Engineer: The target is bacterial thioredoxin: MAQYTIPITDATFEAEVLQSELPVLVDFWAPWCGPCRMIGPVLEEYARDNAHRIKIVKLNVDEEQQWAGRFGVMSIPTMILFHKGKPVGQLVGFRPKHEMYRILDSALDKLETA

The starting nanobody, numbered sequentially along its chain, is: DVQLVESGGGLVQAGGSLRLSCAASGFTFSSYNMYWGRQAPGKGREWVSGISKSGRFTAYASSVKGRFTISRDNAKNTLYLQMNNLKPEDTALYYCARTERADYDDDYSLYWGQGTQVTVSS

Analyst: All structures and binding effects here are predictions from a model, and experiments might show something different.

Engineer: The first trial is Ala102Lys, in the binder's CDR3. What happens?

Analyst: Predicted binding is about the same, so the parent sequence stays. Ala102 has no steady contact with the target, and lysine only grazes target Pro31, apparently adding little.

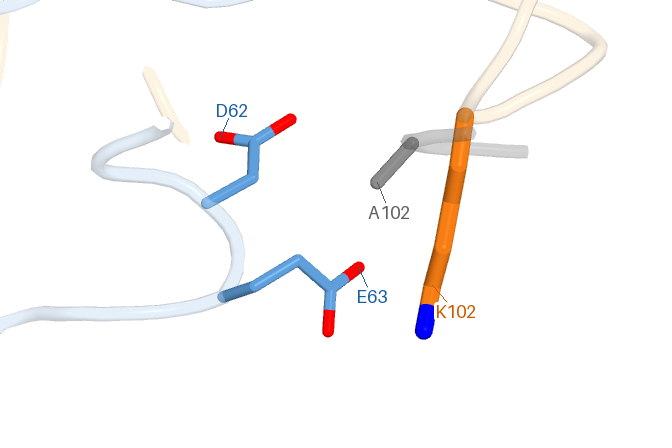
Ala102Lys near target Asp62 and Glu63, with the old side chain gray, the new one orange and target residues blue. Here and below, any dashes link polar atoms that lie close in one sampled model; the discussion ignores those that don't recur across predictions.

Engineer: What about Phe57Trp, in CDR2?

Analyst: It is a far poorer predicted binder and is dropped. Phe57 lies against a largely hydrophobic target patch made of Trp32, Val61, Gln65, Ala68, Val73 and Met74. With tryptophan, the binder cannot be placed reliably, which suggests the double ring is too large for that patch.

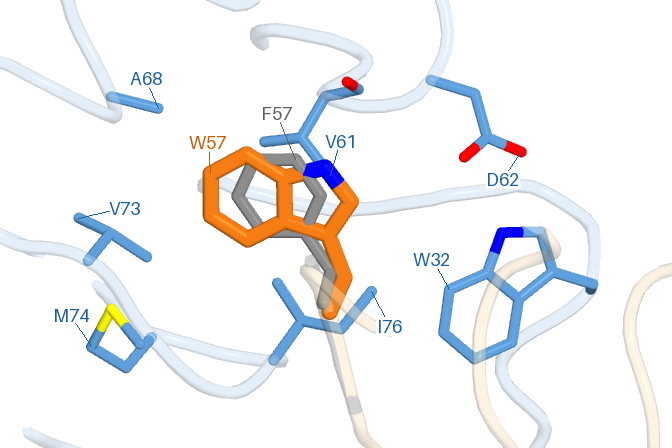
Phe57Trp among target Trp32, Val61, Ala68, Val73 and Met74.

Engineer: And Gly50Ile, also in CDR2?

Analyst: That comes out far behind in the prediction, so glycine stays. Gly50 just brushes target Trp32, and the variant has no dependable bound structure. There may be no room for a branched side chain so near the target's ring.

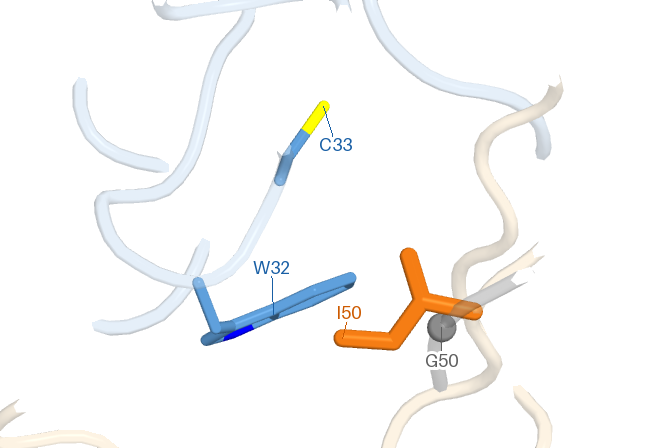
Gly50Ile beside target Trp32 and Cys33.

Engineer: How does Ala59Arg in CDR2 fare with Asp105Glu and Asp107Tyr in CDR3?

Analyst: The variant is predicted to bind far worse and is set aside. In the parent sequence, Ala59 nestles against target Trp32, Cys33 and Ile76, while both aspartates skim target Arg37. A long, charged arginine probably fits that nonpolar spot badly, but the new contacts are uncertain and any of the mutations could contribute.

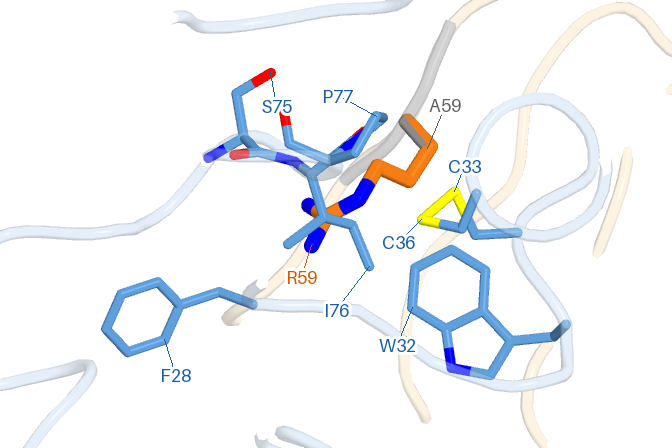
Ala59Arg laid onto the parent sequence's pose, near target Trp32, Cys33 and Ile76.

Engineer: What comes of Asn33Tyr in CDR1 with Asp105Leu and Asp106Trp in CDR3?

Analyst: They make a much poorer predicted binder, and none is kept. Binder Asn33 rests on target Trp32 and hydrogen-bonds to target Asp62, while the aspartates lightly touch target Pro31 and Arg37. No trustworthy complex emerges for the variant. Losing the hydrogen bond or adding bulk could each explain that.

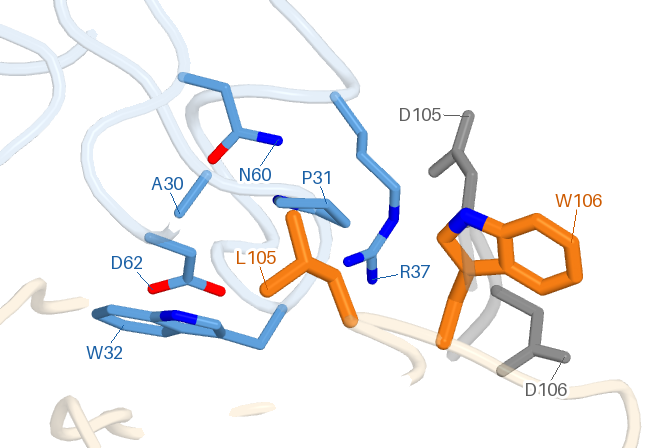
Asp106Trp and Asp105Leu laid onto the parent sequence's pose, near target Pro31, Trp32 and Arg37.

Engineer: The next trial combines Phe57Tyr, Ala102Pro and Asp105Tyr. What is the result?

Analyst: It comes out roughly level in the prediction, leaving the parent sequence in place. Binder Tyr57 keeps phenylalanine's contacts with target Trp32, Val61, Val73 and Met74, but loses Gln65 and Ala68. Binder Tyr105 settles against target Pro31 and Trp32, where aspartate made only glancing contact with the target, and position 102 remains unengaged. A gain in CDR3 may offset a loss in CDR2.

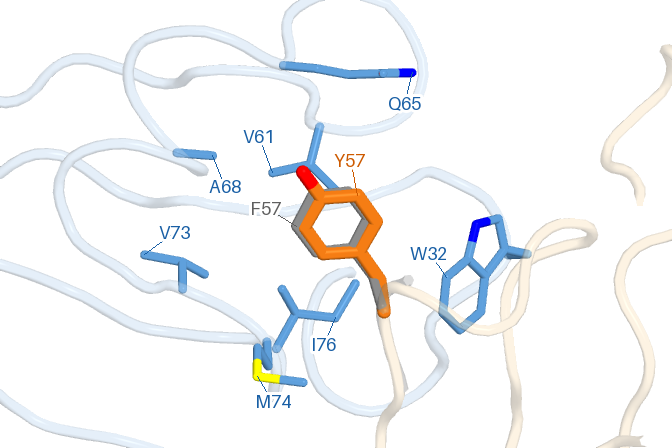
Phe57Tyr among target Trp32, Val61, Gln65, Ala68, Val73 and Met74.

Engineer: What about Ser52Val in CDR2, together with Ala102Arg and Asp107Ile?

Analyst: This set is predicted to bind much worse and is discarded. Binder Ser52 sits against target Trp32, binder Asp107 grazes target Arg37, and Ala102 has no steady partner. Valine might crowd the tryptophan, though the variant's placement is too uncertain to single out a cause.

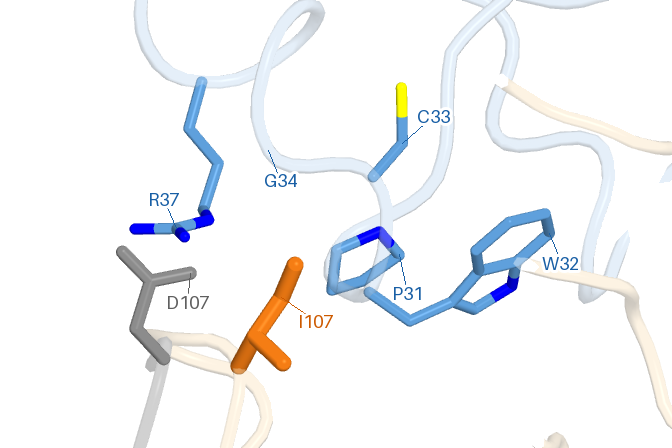
Asp107Ile near target Pro31, Gly34 and Arg37.

Engineer: And Thr99Asp alone, in CDR3?

Analyst: It is a better predicted binder and becomes the parent sequence. Threonine hardly reaches target Trp32, whereas aspartate packs against it. The gain belongs to this mutation, and closer contact with that ring is the likely reason.

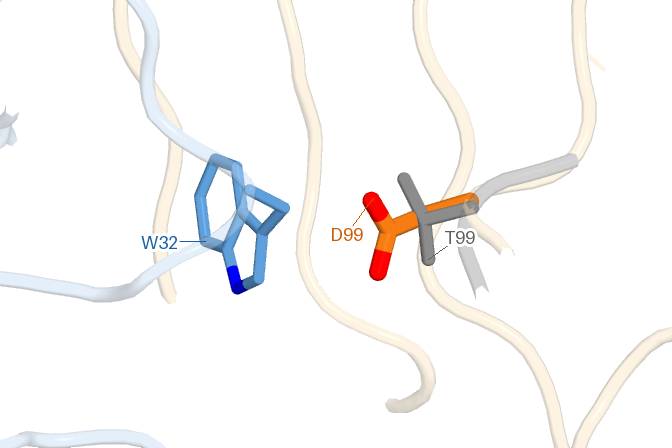
Thr99Asp beside target Trp32.

Engineer: How do Gly50Met, Ser52Lys and Arg56Gly fare, all in CDR2?

Analyst: They fall far behind in the prediction and are not carried forward. Binder Gly50 and Ser52 lie by target Trp32, and binder Arg56 hydrogen-bonds to target Gln65. The variant finds no convincing placement. Long side chains could crowd the tryptophan, and glycine cannot supply arginine's side-chain bond.

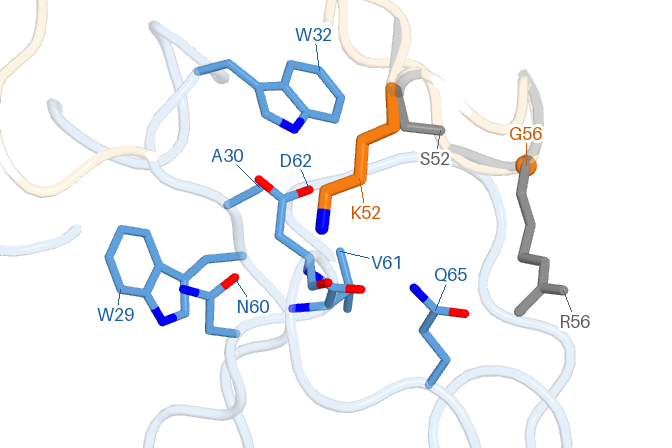
Ser52Lys and Arg56Gly laid onto the parent sequence's pose, near target Trp32, Asp62 and Gln65.

Engineer: What happens with Asn33Tyr, Gly50Lys and Phe57Trp?

Analyst: The result is a far poorer predicted binder, so the parent sequence holds. Each mutation enlarges a residue bordering target Trp32, and Asn33Tyr also removes the amide that bonds to target Asp62. The new contacts cannot be read reliably. Phe57Trp is already damaging alone, so this says little about the others individually.

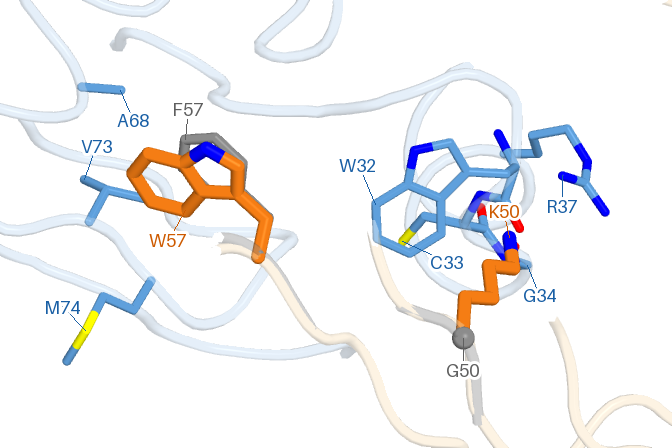
Phe57Trp and Gly50Lys laid onto the parent sequence's pose, near target Trp32, Cys33, Val73 and Met74.

Engineer: And Thr58Ser in CDR2, with Asp99Thr and Asp107Leu?

Analyst: That combination is predicted to bind far worse and is dropped. In the parent sequence, binder Thr58 makes backbone hydrogen bonds with target Met74 and Ile76, binder Asp99 leans on target Trp32, and binder Asp107 now forms a salt bridge with target Arg37. The variant has no well-defined complex. Undoing Thr99Asp and removing the bridging charge are both plausible costs.

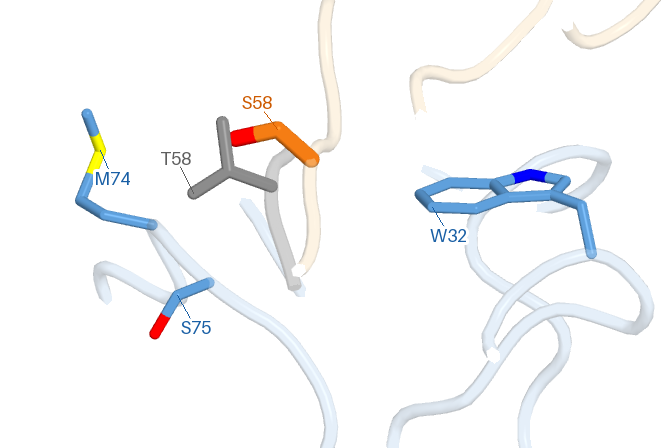
Thr58Ser near target Trp32, Met74 and Ser75.

Engineer: What do Arg56Asn, Thr58Trp and Ala102Lys give?

Analyst: They come out ahead in the prediction, and all enter the parent sequence. Binder Trp58 keeps the backbone bonds and adds packing against target Met74 and Ser75. Binder Asn56 gives up the bond to target Gln65 and only brushes target Val73 and Met74, while Lys102 has no steady partner.

Elsewhere, binder Phe57 regains contact with target Gln65, and binder Arg101 comes near the like-charged target Arg37. Binder Ala59 loses contact with target Trp32, binder Lys65 its hydrogen bond to target Ser75, and binder Asp107 its salt bridge. The added packing may outweigh these costs, but this trial does not isolate it.

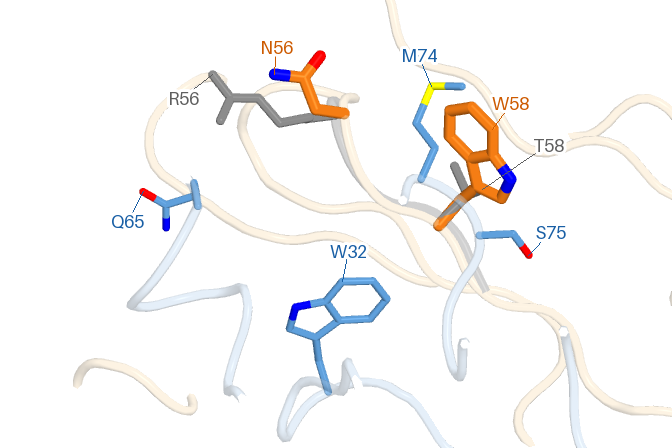
Thr58Trp and Arg56Asn near target Gln65, Met74 and Ser75.

Engineer: How about Gly50Arg, with Arg101Gln and Tyr108His in CDR3?

Analyst: It is a much poorer predicted binder and is not kept. Glutamine would remove the positive charge near target Arg37, and binder Tyr108 has no steady contact to lose. Suspicion therefore falls on arginine replacing glycine beside target Trp32, although there is no reliable structure to confirm crowding.

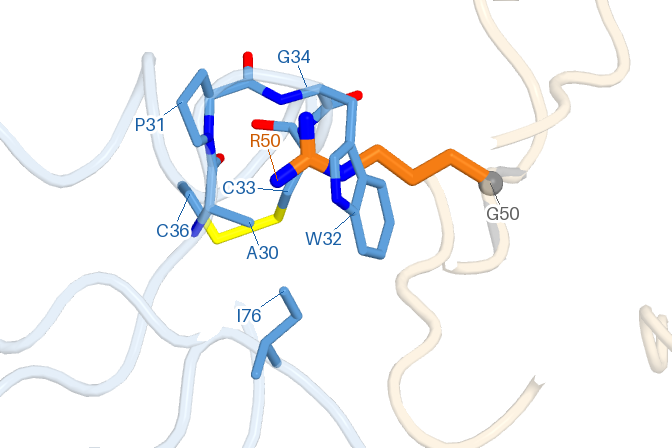
Gly50Arg laid onto the parent sequence's pose, near target Pro31, Trp32 and Cys33.

Engineer: What is the outcome of Phe57Val, Trp58Met and Arg101Ile?

Analyst: The prediction puts them far behind, and the parent sequence stays. The variant, whose placement is unresolved, lacks both the Phe57 ring on the target's hydrophobic patch and the Trp58 ring on target Met74 and Ser75. Lost packing probably outweighs any relief from removing a charge near target Arg37.

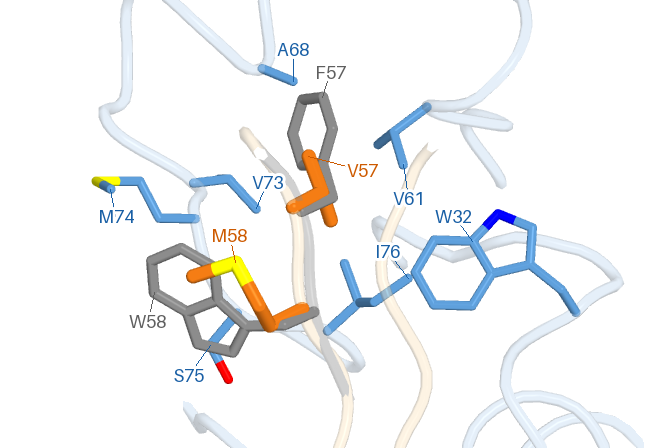
Phe57Val and Trp58Met near target Trp32, Val61, Val73, Met74 and Ser75.

Engineer: And Phe57Leu, Trp58Thr and Tyr108Glu?

Analyst: This variant is predicted to bind worse and is set aside. Binder Leu57 covers much of phenylalanine's patch but misses target Gln65 and Ala68. Binder Thr58 holds the backbone bonds without tryptophan's packing, and position 108 stays out of steady contact. Binder Ala59 regains target Trp32, apparently too little to compensate.

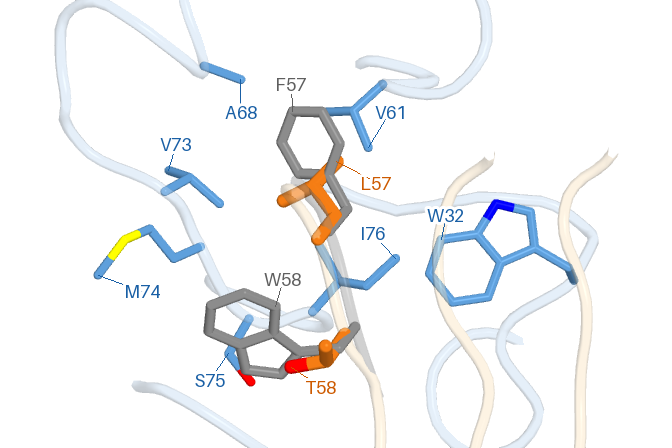
Phe57Leu and Trp58Thr near target Trp32, Val61, Ala68, Met74 and Ser75.

Engineer: What does Trp58Thr do by itself?

Analyst: It gives a poorer predicted binder, so the parent sequence is unchanged. The backbone bonds to target Met74 and Ile76 persist and binder Ala59 again meets target Trp32, but the packing on target Met74 and Ser75 disappears. This isolates a benefit of tryptophan in this setting, probably from that packing.

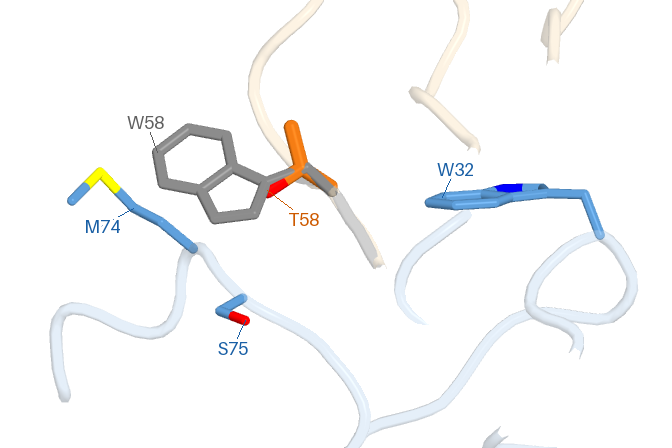
Trp58Thr near target Trp32, Met74 and Ser75.

Engineer: How do Trp58Ser, Arg101Glu and Tyr108Glu fare?

Analyst: They come out behind in the prediction and are dropped. Serine likewise preserves the backbone bonds and loses the ring's packing. Neither glutamate finds a steady partner, although the like-charge pairing with target Arg37 is gone and binder Tyr104 now lies against target Pro31 and Trp32. Those gains seem not to cover the loss.

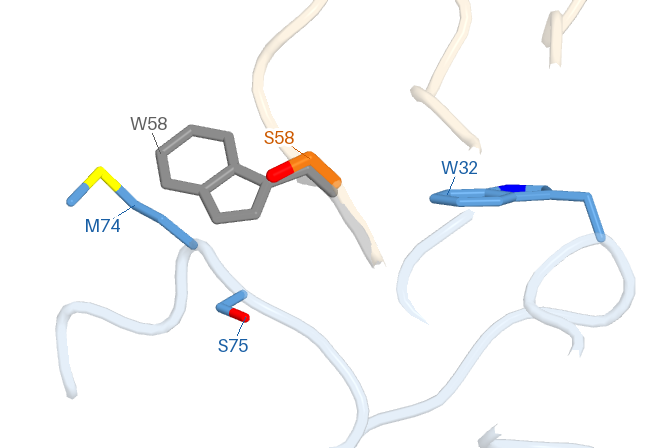
Trp58Ser near target Trp32, Met74 and Ser75.

Engineer: What about Trp58Thr with Glu100Asp and Arg101Lys in CDR3?

Analyst: That variant is predicted to bind better and becomes the parent sequence. Binder Thr58 keeps only the backbone bonds, and position 100 has no steady contact before or after. Unlike arginine, binder Lys101 avoids target Arg37 and just reaches target Asp62. Binder Lys65 recovers its bond to target Ser75, and binder Tyr104 gains packing on target Pro31, though binder Asp99 now sits near the like-charged target Asp62.

Since Trp58Thr alone is unfavorable, one or both CDR3 mutations appear to more than repay it, perhaps by easing repulsion and resettling the loop.

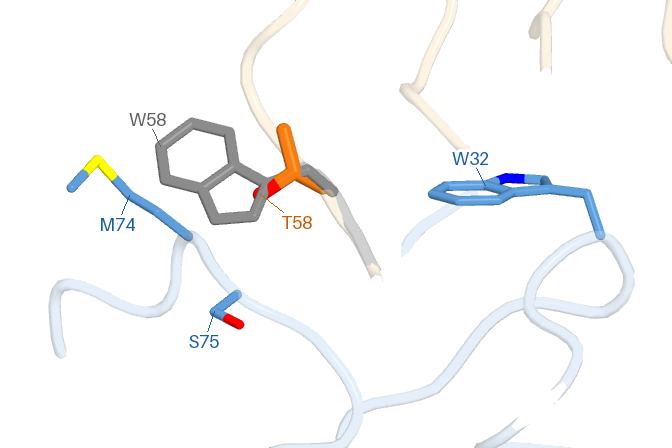
Trp58Thr beside target Trp32, Met74 and Ser75.

Engineer: Which design is best overall?

Analyst: The one from that last trial, a far better predicted binder than the start, with a confidently modelled interface. It carries Arg56Asn, Thr99Asp, Glu100Asp, Arg101Lys and Ala102Lys: DVQLVESGGGLVQAGGSLRLSCAASGFTFSSYNMYWGRQAPGKGREWVSGISKSGNFTAYASSVKGRFTISRDNAKNTLYLQMNNLKPEDTALYYCARDDKKDYDDDYSLYWGQGTQVTVSS

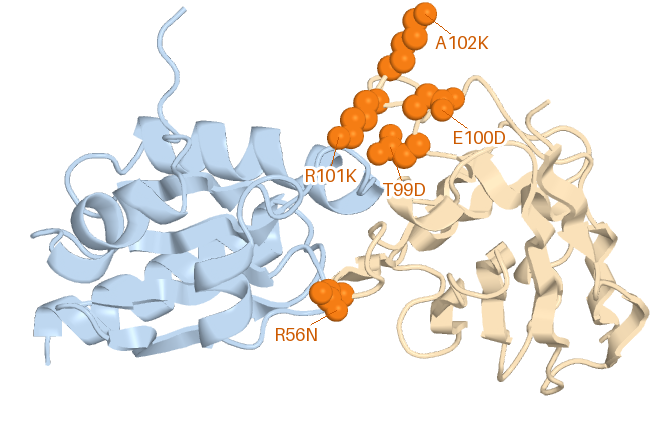
The whole final complex, with the target pale blue, the binder pale orange and side chains that differ from the start as orange spheres.

Engineer: So what does this target want from a binder?

Analyst: The predictions favor a close fit around target Trp32. In the final design, binder Asn33, Trp47, Phe57, Asp99 and Tyr104 all pack against it. Asn33 also hydrogen-bonds to target Asp62, and the framework's Trp47 extends over target Cys33, Gly34 and Pro35. Phenylalanine at binder position 57 suits the neighboring hydrophobic patch, with tyrosine tolerated in one combination.

Binder position 58 pairs its backbone with target Met74 and Ile76. Tryptophan there adds useful packing, though the best design has threonine. Polar support comes from binder Lys65 bonding to target Ser75 and from binder Asp107, whose salt bridge with target Arg37 is present in the final design. Aspartate is preferred to threonine at binder position 99, and lysine at 101 is favored alongside Asp100.

The predictions argue against tryptophan at binder position 57 and isoleucine at 50. Less firmly, because the evidence comes from combined mutations, they favor retaining an aromatic ring at 57, keeping positive charge away from target Arg37, and leaving binder Gly50, Ser52 and Ala59 small.